Nanobody design against the tRNA G18 (ribose-2'-O)-methylase SpoU from Pseudoteredinibacter

This site on SpoU posed a mixed chemical problem. Acidic side chains and exposed backbone groups sat beside leucines and tyrosines, so a binder had to cover nonpolar surface while supplying partners for the polar groups it buried. Nothing here was measured experimentally: the structures and the effects on binding were all computed.

The target sequence, possibly a single domain of the enzyme, was: MTSSDRQLEHHEHRAESTLGPGLSFLLHNIESPSNVGALFRCADALGCEHIYLSGSTAAPPNRKLRKASRSAELYVSYSKHNHFEDLLDTLKENRVLTLALELSVNSIALENFVLDKKYQSICLVPGSENHGLDEKLLNACEQAVYIPMRGHNSSMNIATACAIAAYRLQQG

The starting nanobody was: QVQLVESGGGLVQAGGSLRLSCAASGFTGIPRNMAWYRQAPGKEREWVAAIRSNGSDTKYADSVKGRFTISRDNAKNTVYLQMNSLKPEDTAVYYCYVRNGLDYWGQGTQVTVSA

Modelled complex:
């Protein structure tokens, strides 16, 4: 077997391992600027690398976003995208796993998720507060996870869900 | 658009020192992960040192520990590599690397250490 067929060499794996897997968020059509702000604050605290703001998701500058973020949007890298399709292609080309945070037929419990070594980072994609994850976006994501819930009638705020998932994913 | 511009490479005698700089532009916010890689002729690219945005979380390849120091200036989005006690084995093209959602690479700067 030739080394070229494996695509990855030991020293490249060590370098990626040393930095650890990167984490970013794709926030598509998130309705609440306060939830976006909370995610900026979470991203800053956990060292998440980037936030992709897609569709109708509020972007800085925004008063409610800034209030909830405690100005974290000044430190956390972000970009705006009218459409997610080109972004998803770019992420795939750059060894970024697109990981939906949504309960679906093919999703697995978050605690069972293991990142395939071929990826160097994860882009976490939550659903919107009231409409879940856009069907086209969910189908375009490479994998999906859910957080097992044990409550009766409660749903989890999307910023809280992302924070739990982000923390777990960075533990490996 | 993101650009990474390295400087500070050159020719130096063994035992000497060089300081590399890489200015990063085009990012909103502060890039989380900055690093240096190097590639010697006929060899594969290898990691040298990395630094997180807090400026104090640093890591080094075993071959450079104690001789190289990575640092960054977040106000300028610039990462530095202070290379001391240079050896001929350190001869390589040195590449700036930033990971901030995506991977970004500079064009490289040549370091040549003569015996």
């Amino acid at each position: 077997m030739t080394s070229s067929d494996r695509q990855l060499e030991h020293h490249e794996h060590r370098a990626e391992s040393t930095l650890g897997p990167g984490l970013s968020f794709l926030l598509h059509n998130i309705e609440s600027p306060s939830n976006v702000g909370a995610l900026f604050r979470c991203a800053d605290a956990l060292g998440c690398e980037h936030i992709y703001l897609s569709g109708s998701t509020a972007a800085p500058p925004n008063r409610k976003l800034r209030k909830a973020s405690r100005s974290a949007e000044l430190y956390v890298s972000y970009s705006k995208h009218n459409h997610f399709e080109d972004l998803l292609d770019t992420l795939k080309e750059n060894r970024v796993l697109t990981l939906a945070l949504e309960l679906s037929v093919n999703s697995i419990a978050l605690e069972n998720f293991v990142l395939d070594k071929k990826y160097q980072s994860i882009c976490l994609v939550p659903g919107s507060e009231n409409h879940g994850l856009d069907e086209k976006l969910l189908n375009a994501c490479e994998q999906a996870v859910y957080i097992p819930m044990r409550g009766h009638n409660s749903s989890m705020n999307i910023a809280t869900a992302c924070a739990i998932a982000a923390y777990r994913l960075q533990q490996g | 658009q993101v650009q990474l511009v390295e400087s500070g490479g050159g020719l130096v005698q063994a035992g000497g020192s060089l300081r590399l700089s890489c200015a990063a532009s085009g990012f909103t916010g502060i890039p989380r992960n900055m690093a240096w890689y190097r590639q010697a002729p006929g060899k594969e690219r290898e990691w040298v040192a990395a630094i997180r945005s807090n400026g104090s979380d640093t890591k080094y390849a075993d071959s450079v520990k104690g001789r190289f120091t990575i640092s960054r200036d977040n106000a300028k989005n610039t990462v530095y590599l202070q290379m001391n006690s240079l050896k001929p084995e350190d001869t390589a093209v040195y590449y700036c690397y930033v990971r901030n959602g995506l991977d970004y690479w500079g064009q490289g700067t040549q370091v040549t250490v003569s015996a």

Residues are numbered sequentially along each chain, without an antibody numbering scheme. Each variant was built on the best design so far, called the reference, and compared with it.

1. Proline in place of Asp103, in CDR3, was predicted to strengthen binding. The aspartate had hydrogen-bonded to target Gln120, whereas proline packed against target Asn94. Binder Leu102 also reached target Leu91, while binder Tyr97 lost its hydrogen bond to Gln120. Better nonpolar packing, perhaps with a stiffer loop, seemed to outweigh the lost polar contacts. This variant became the reference.

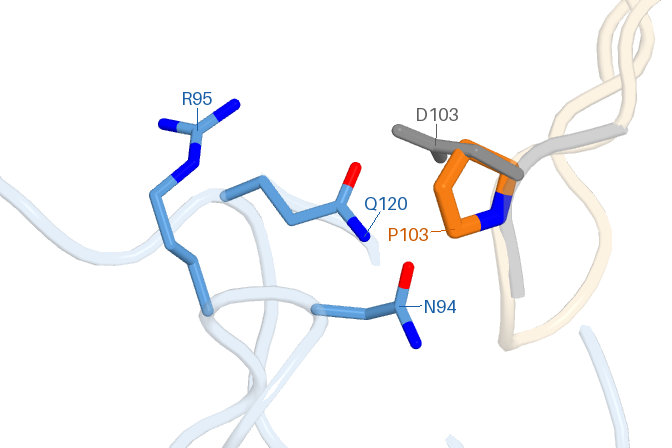
Proline in place of Asp103 near target Asn94 and Gln120, with the old side chain gray, the new one orange and target residues blue. The close-ups each come from a single predicted structure, whose polar contacts are dashed; the text counts only contacts that most of the models share.

2. Leucine in place of Gly101, also in CDR3, made the nanobody far less likely to bind, by the model. Glycine had used its backbone to hydrogen-bond to target Glu49. With leucine there was no reliable docked arrangement to inspect, though a bulky side chain could plausibly have obstructed that close approach. Glycine stayed.

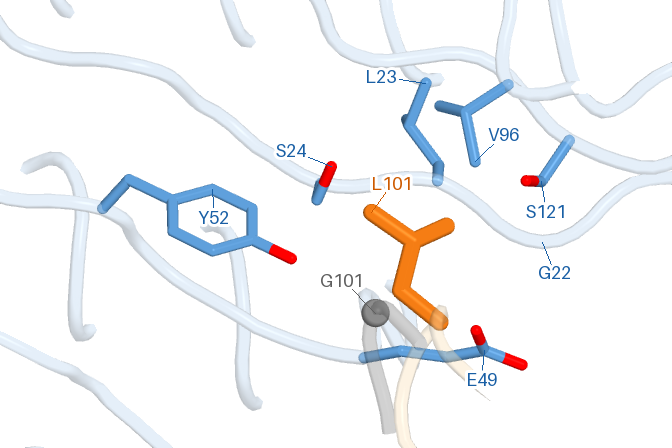
Leucine in place of Gly101, with target Ser24, Glu49, Tyr52 and Val96.

3. Isoleucine in place of Thr28, in CDR1, performed about the same in silico. It kept the backbone hydrogen bond to target Ser77 and the packing on target Tyr78, but lacked threonine's hydroxyl for bonding to the Tyr78 backbone. Elsewhere, binder Tyr37 gained a bond to the backbone of target Ala15, while other contacts with Ala15 and Leu19 lapsed. The hydroxyl appeared dispensable, but the change offered no advantage and was not kept.

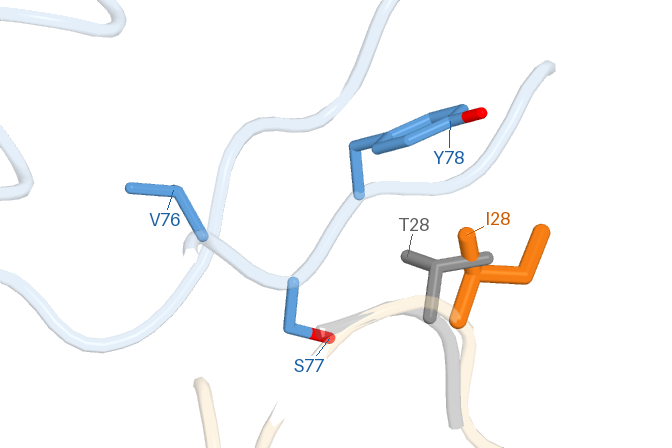
Isoleucine in place of Thr28, beside target Ser77 and Tyr78.

4. With asparagine in place of Tyr97, at the base of CDR3, the variant underperformed in silico. Tyrosine had only grazed target Glu16, Leu19 and Gln120, and asparagine made no consistent contact. The nanobody shifted, pulling binder Trp47 off target Ala15 and Thr18, and binder Ala50 off Leu19. The ring may have supported the binding face more than its light contacts suggested, and it was retained.

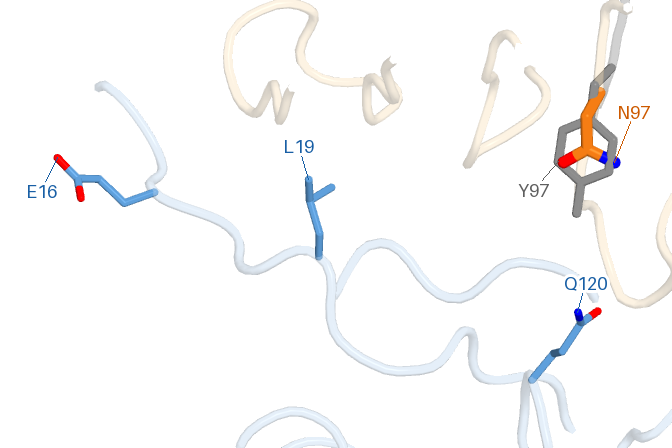
Asparagine in place of Tyr97, with target Glu16, Leu19 and Gln120.

5. Valine in place of Arg99, in CDR3, was predicted to weaken binding severely. Arginine had formed a salt bridge with target Glu49, packed against it and hydrogen-bonded to the backbone of target Gly20. The valine variant could not be placed with confidence. A short, neutral side chain offered neither the reach nor the charge to pair with the glutamate, a likely reason for the drop. The reference stood.

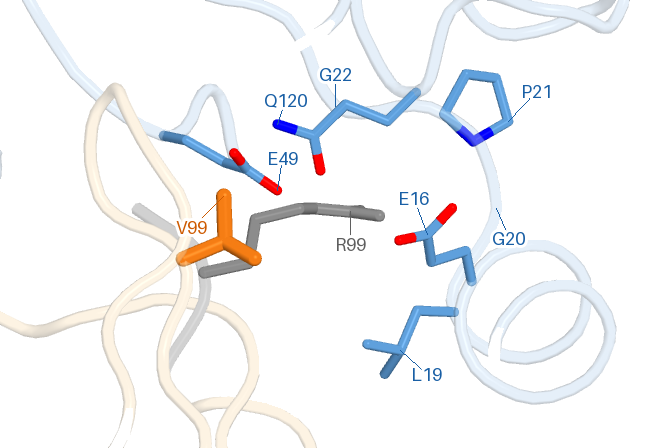
Valine in place of Arg99, laid onto the earlier design's pose near target Gly20 and Glu49.

6. Valine in place of Ile30, in CDR1, left predicted binding essentially unchanged. The backbone-to-backbone hydrogen bond with target Tyr75 survived, and valine also packed on that residue. Both side chains are nonpolar and beta-branched, so they probably held the main chain in much the same shape. Isoleucine remained in the reference.

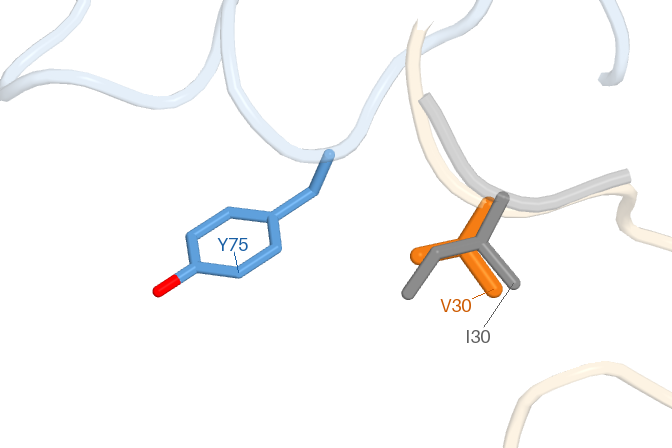
Valine in place of Ile30, next to target Tyr75.

7. Asparagine in place of Gly101 left the nanobody less likely to bind, by the model. It kept the backbone bond to target Glu49 and added one to Gln120, while its side chain hydrogen-bonded to target Ser24 and Tyr52 and packed on them and Val96. However, binder Leu102 lost target Leu91, and binder Trp47 lost target Ala15. Fitting a side chain here apparently cost more than the new contacts repaid, and the change was dropped.

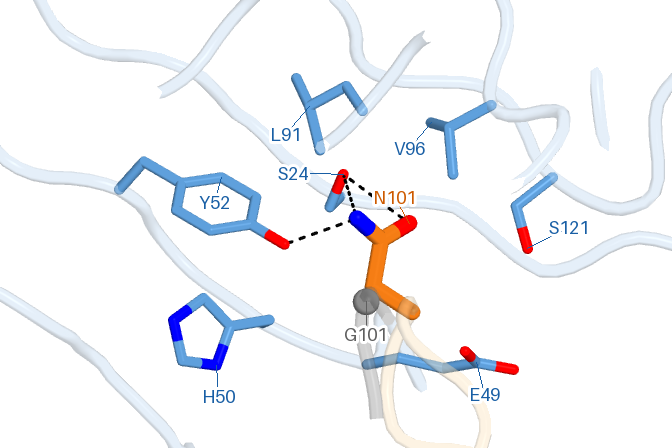
Asparagine in place of Gly101, among target Ser24, Glu49, Tyr52 and Val96.

8. Tyrosine in place of Thr28 was predicted to weaken binding. Like isoleucine, it kept the backbone bond to target Ser77 and the packing on Tyr78 but gave up the bond to the Tyr78 backbone. Binder Trp47 again lost target Ala15. Because isoleucine had tolerated those same losses, the contacts did not explain the difference; the position may favor a compact, beta-branched residue. Threonine was kept.

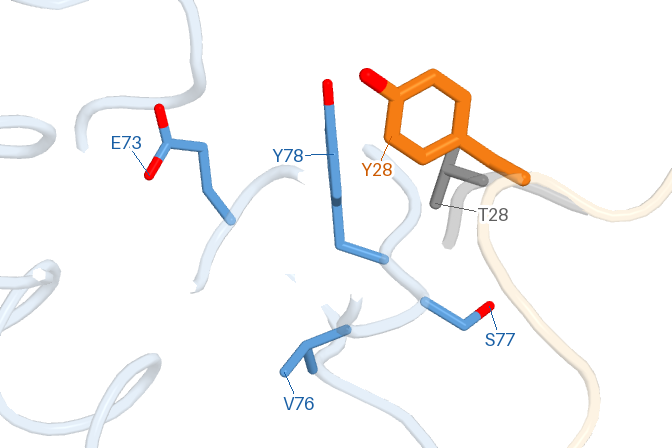
Tyrosine in place of Thr28, beside target Ser77 and Tyr78.

9. Aspartate in place of Asn100, in CDR3, outperformed the reference in silico. Asparagine had hydrogen-bonded to target Ser77 and the Glu49 backbone. Aspartate kept Ser77 and exchanged the Glu49 bond for one to target His50, while binder Gly29 gained a backbone bond to Ser77. A carboxylate is a strong acceptor that suits serine and histidine donors, especially if the histidine carries some positive charge, which may explain the gain. This became the new reference, carrying both Asp100 and Pro103.

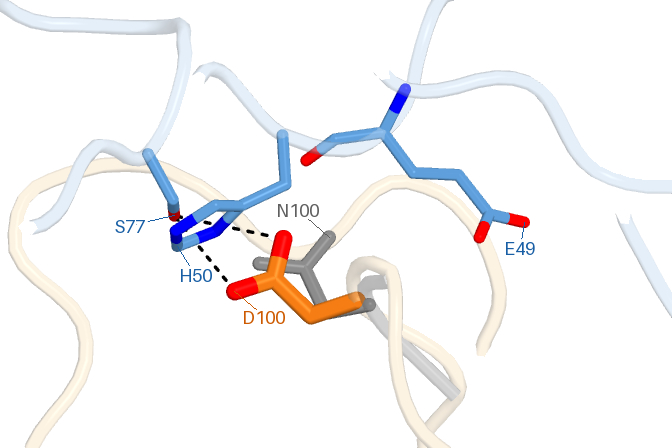
Aspartate in place of Asn100, with target Glu49, His50 and Ser77.

10. Glutamate in place of Phe27, in CDR1, underperformed in silico and was not adopted. Both residues merely brushed target Ser77, so the interface contacts gave no explanation. An aromatic residue at this position often packs into the nanobody itself and shapes CDR1, a job a charged side chain would do poorly.

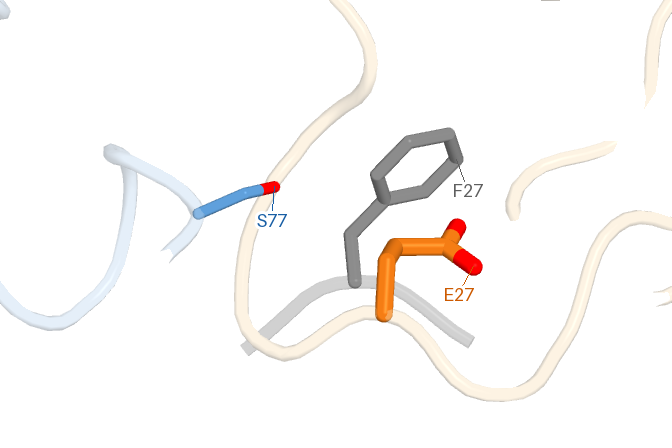
Glutamate in place of Phe27, near target Ser77.

11. With lysine in place of Arg99, the nanobody was about as likely to bind, by the model. Lysine preserved the salt bridge to target Glu49. It lost the bond to the Gly20 backbone and the packing on Glu49, but packed on target Gln120 and hydrogen-bonded to Ser121. Binder Tyr37 and Trp47 lost packing on target Ala15 and Thr18, respectively. Set beside valine, this suggested that a long, positive side chain mattered more than its exact secondary partners. Arginine stayed.

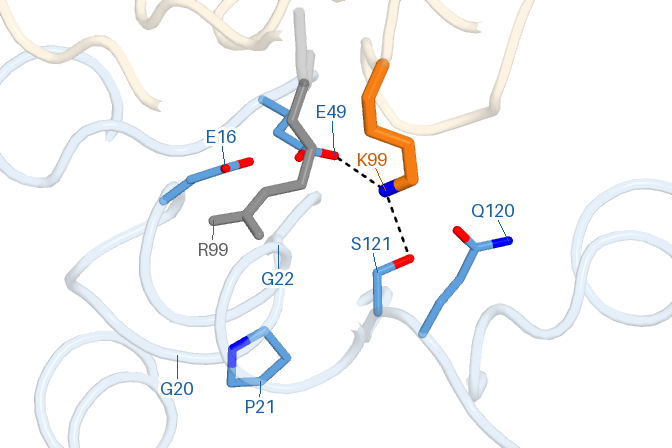
Lysine in place of Arg99, with target Gly20, Glu49, Gln120 and Ser121.

12. Phenylalanine in place of Tyr97 made no appreciable difference to predicted binding. In the current reference, tyrosine once more hydrogen-bonded to target Gln120. Phenylalanine instead packed on target Glu16 and Leu19, and binder Trp47 lost target Ala15. Together with the asparagine result, this pointed to the ring as the useful part and the hydroxyl as optional. The reference was unchanged.

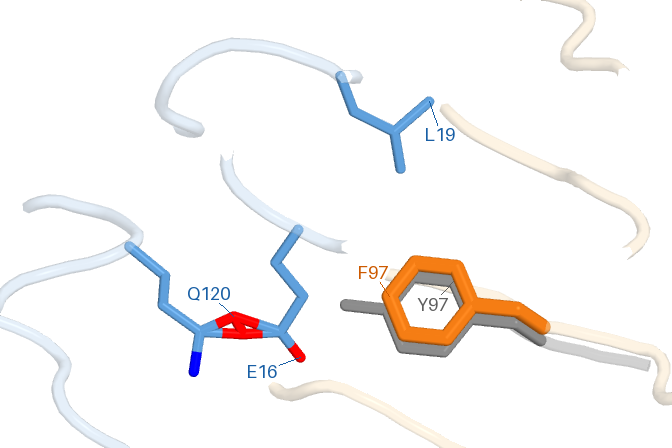
Phenylalanine in place of Tyr97, with target Glu16, Leu19 and Gln120.

13. Leucine in place of Gly29, in CDR1, underperformed by a wide margin in silico. Glycine's backbone had hydrogen-bonded to target Ser77, and the variant yielded no dependable complex. Leucine may have crowded the target strand or disfavored a backbone shape that glycine adopts easily. Glycine was retained.

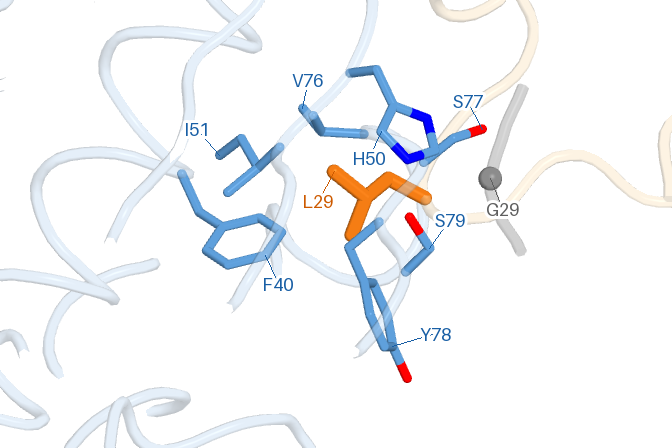
Leucine in place of Gly29, laid onto the earlier design's pose near target Val76, Ser77 and Tyr78.

14. Alanine in place of Gly101 was predicted to weaken binding. The backbone bond to target Glu49 persisted and the new methyl group packed on target Tyr52, so no lost contact accounted for the result. With leucine and asparagine also faring worse, the position appeared to need glycine's small size or its backbone freedom. The change was discarded.

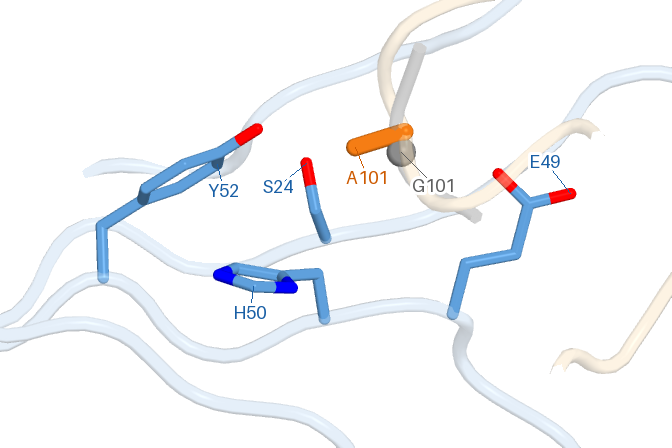
Alanine in place of Gly101, with target Glu49 and Tyr52.

15. Valine in place of Arg32, in CDR1, roughly matched the reference in silico. It still packed on target Gly47 and Glu49, but lost the salt bridge to Asp44 and the hydrogen bond to the Cys48 backbone. Binder Arg52 gained packing on target Leu19, while binder Tyr37 and Trp47 lost theirs on the Ala15–Thr18 stretch. This salt bridge seemed to add little overall, perhaps because forming it barely repaid the cost of shedding water. The change was not carried forward.

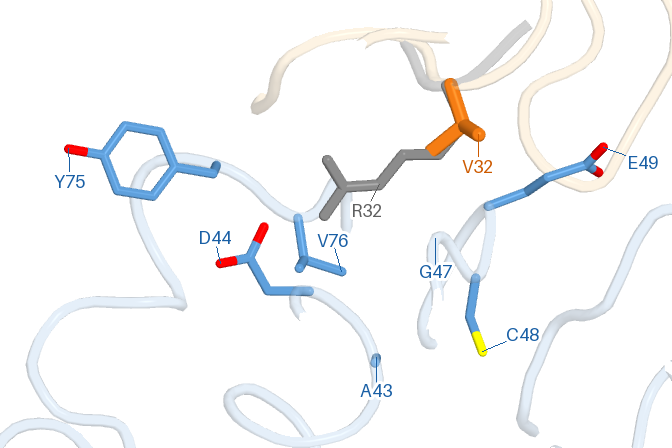
Valine in place of Arg32, near target Asp44, Gly47, Cys48 and Glu49.

16. Alanine in place of Arg99 made binding much less likely, by the model. Alanine scarcely reached target Glu49, and both the salt bridge and the bond to the Gly20 backbone disappeared. Binder Gly29 also lost target Ser77, and binder Trp47 lost target Ala15. Alanine and valine both fell far behind where lysine held level, which supported charge pairing with Glu49 as the key feature. Arginine was kept.

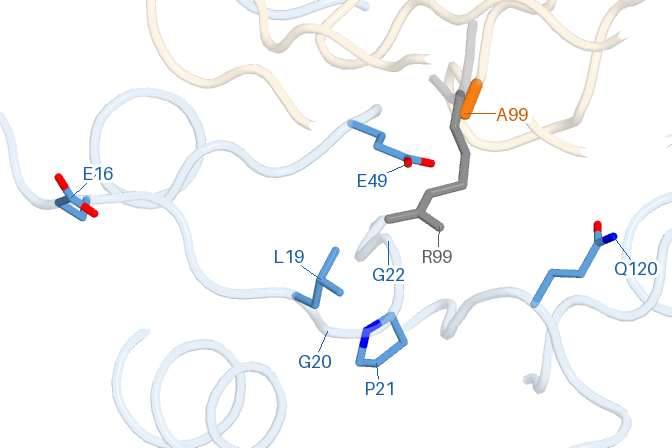
Alanine in place of Arg99, with target Gly20 and Glu49.

17. Tyrosine in place of Arg52, in the binder's CDR2, neither strengthened nor weakened predicted binding to any clear degree. Arginine had only skimmed target Leu19 in this reference, and tyrosine found no lasting contact. The position appeared peripheral, and the reference stood.

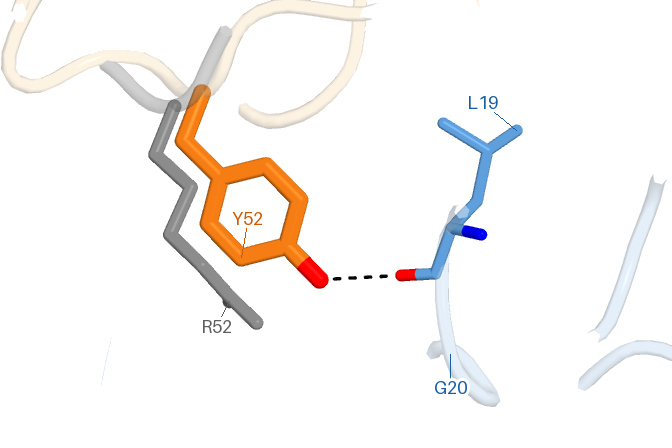
Tyrosine in place of binder Arg52, near target Leu19 and Gly20.

The best design overall was variant 9, with aspartate in place of Asn100 and proline in place of Asp103. It far outperformed the starting nanobody in silico, and its interface was modelled with confidence.

Its sequence was: QVQLVESGGGLVQAGGSLRLSCAASGFTGIPRNMAWYRQAPGKEREWVAAIRSNGSDTKYADSVKGRFTISRDNAKNTVYLQMNSLKPEDTAVYYCYVRDGLPYWGQGTQVTVSA

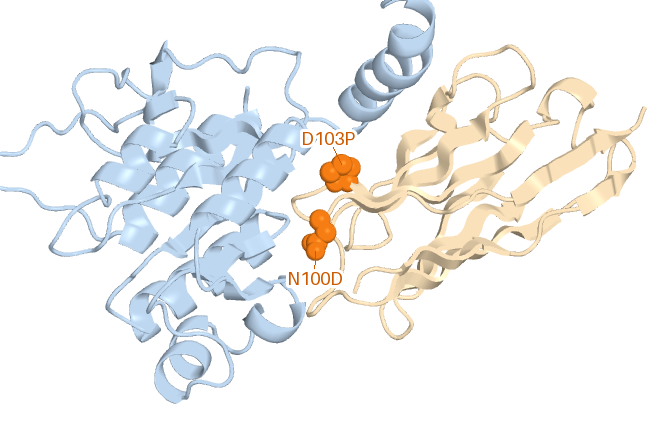
The final complex, with the target pale blue, the binder pale orange and the side chains that differ from the start as orange spheres.

For this target, the predictions favored an interface built around CDR3. They called for a long, positive side chain at binder position 99 to pair with target Glu49, aspartate at 100 for target His50 and Ser77, and glycine at 101. Proline was preferred at 103, where it and binder Leu102 covered target Thr90, Leu91, Asn94 and Gln120. An aromatic ring suited position 97.

In CDR1, the predictions favored backbone bonding to target Tyr75 and Ser77, with glycine at binder position 29, phenylalanine at 27 and beta-branched residues at 28 and 30. Binder positions 32 and 52 tolerated the changes tried. Framework packing on target Ala15, Thr18 and Leu19 came and went without consistently tracking the outcome. The changes to avoid, by the model, were short neutral residues at 99, added side chains at either glycine, a small polar residue at 97, an acid at 27 and a large ring at 28, even when the replacement made new contacts.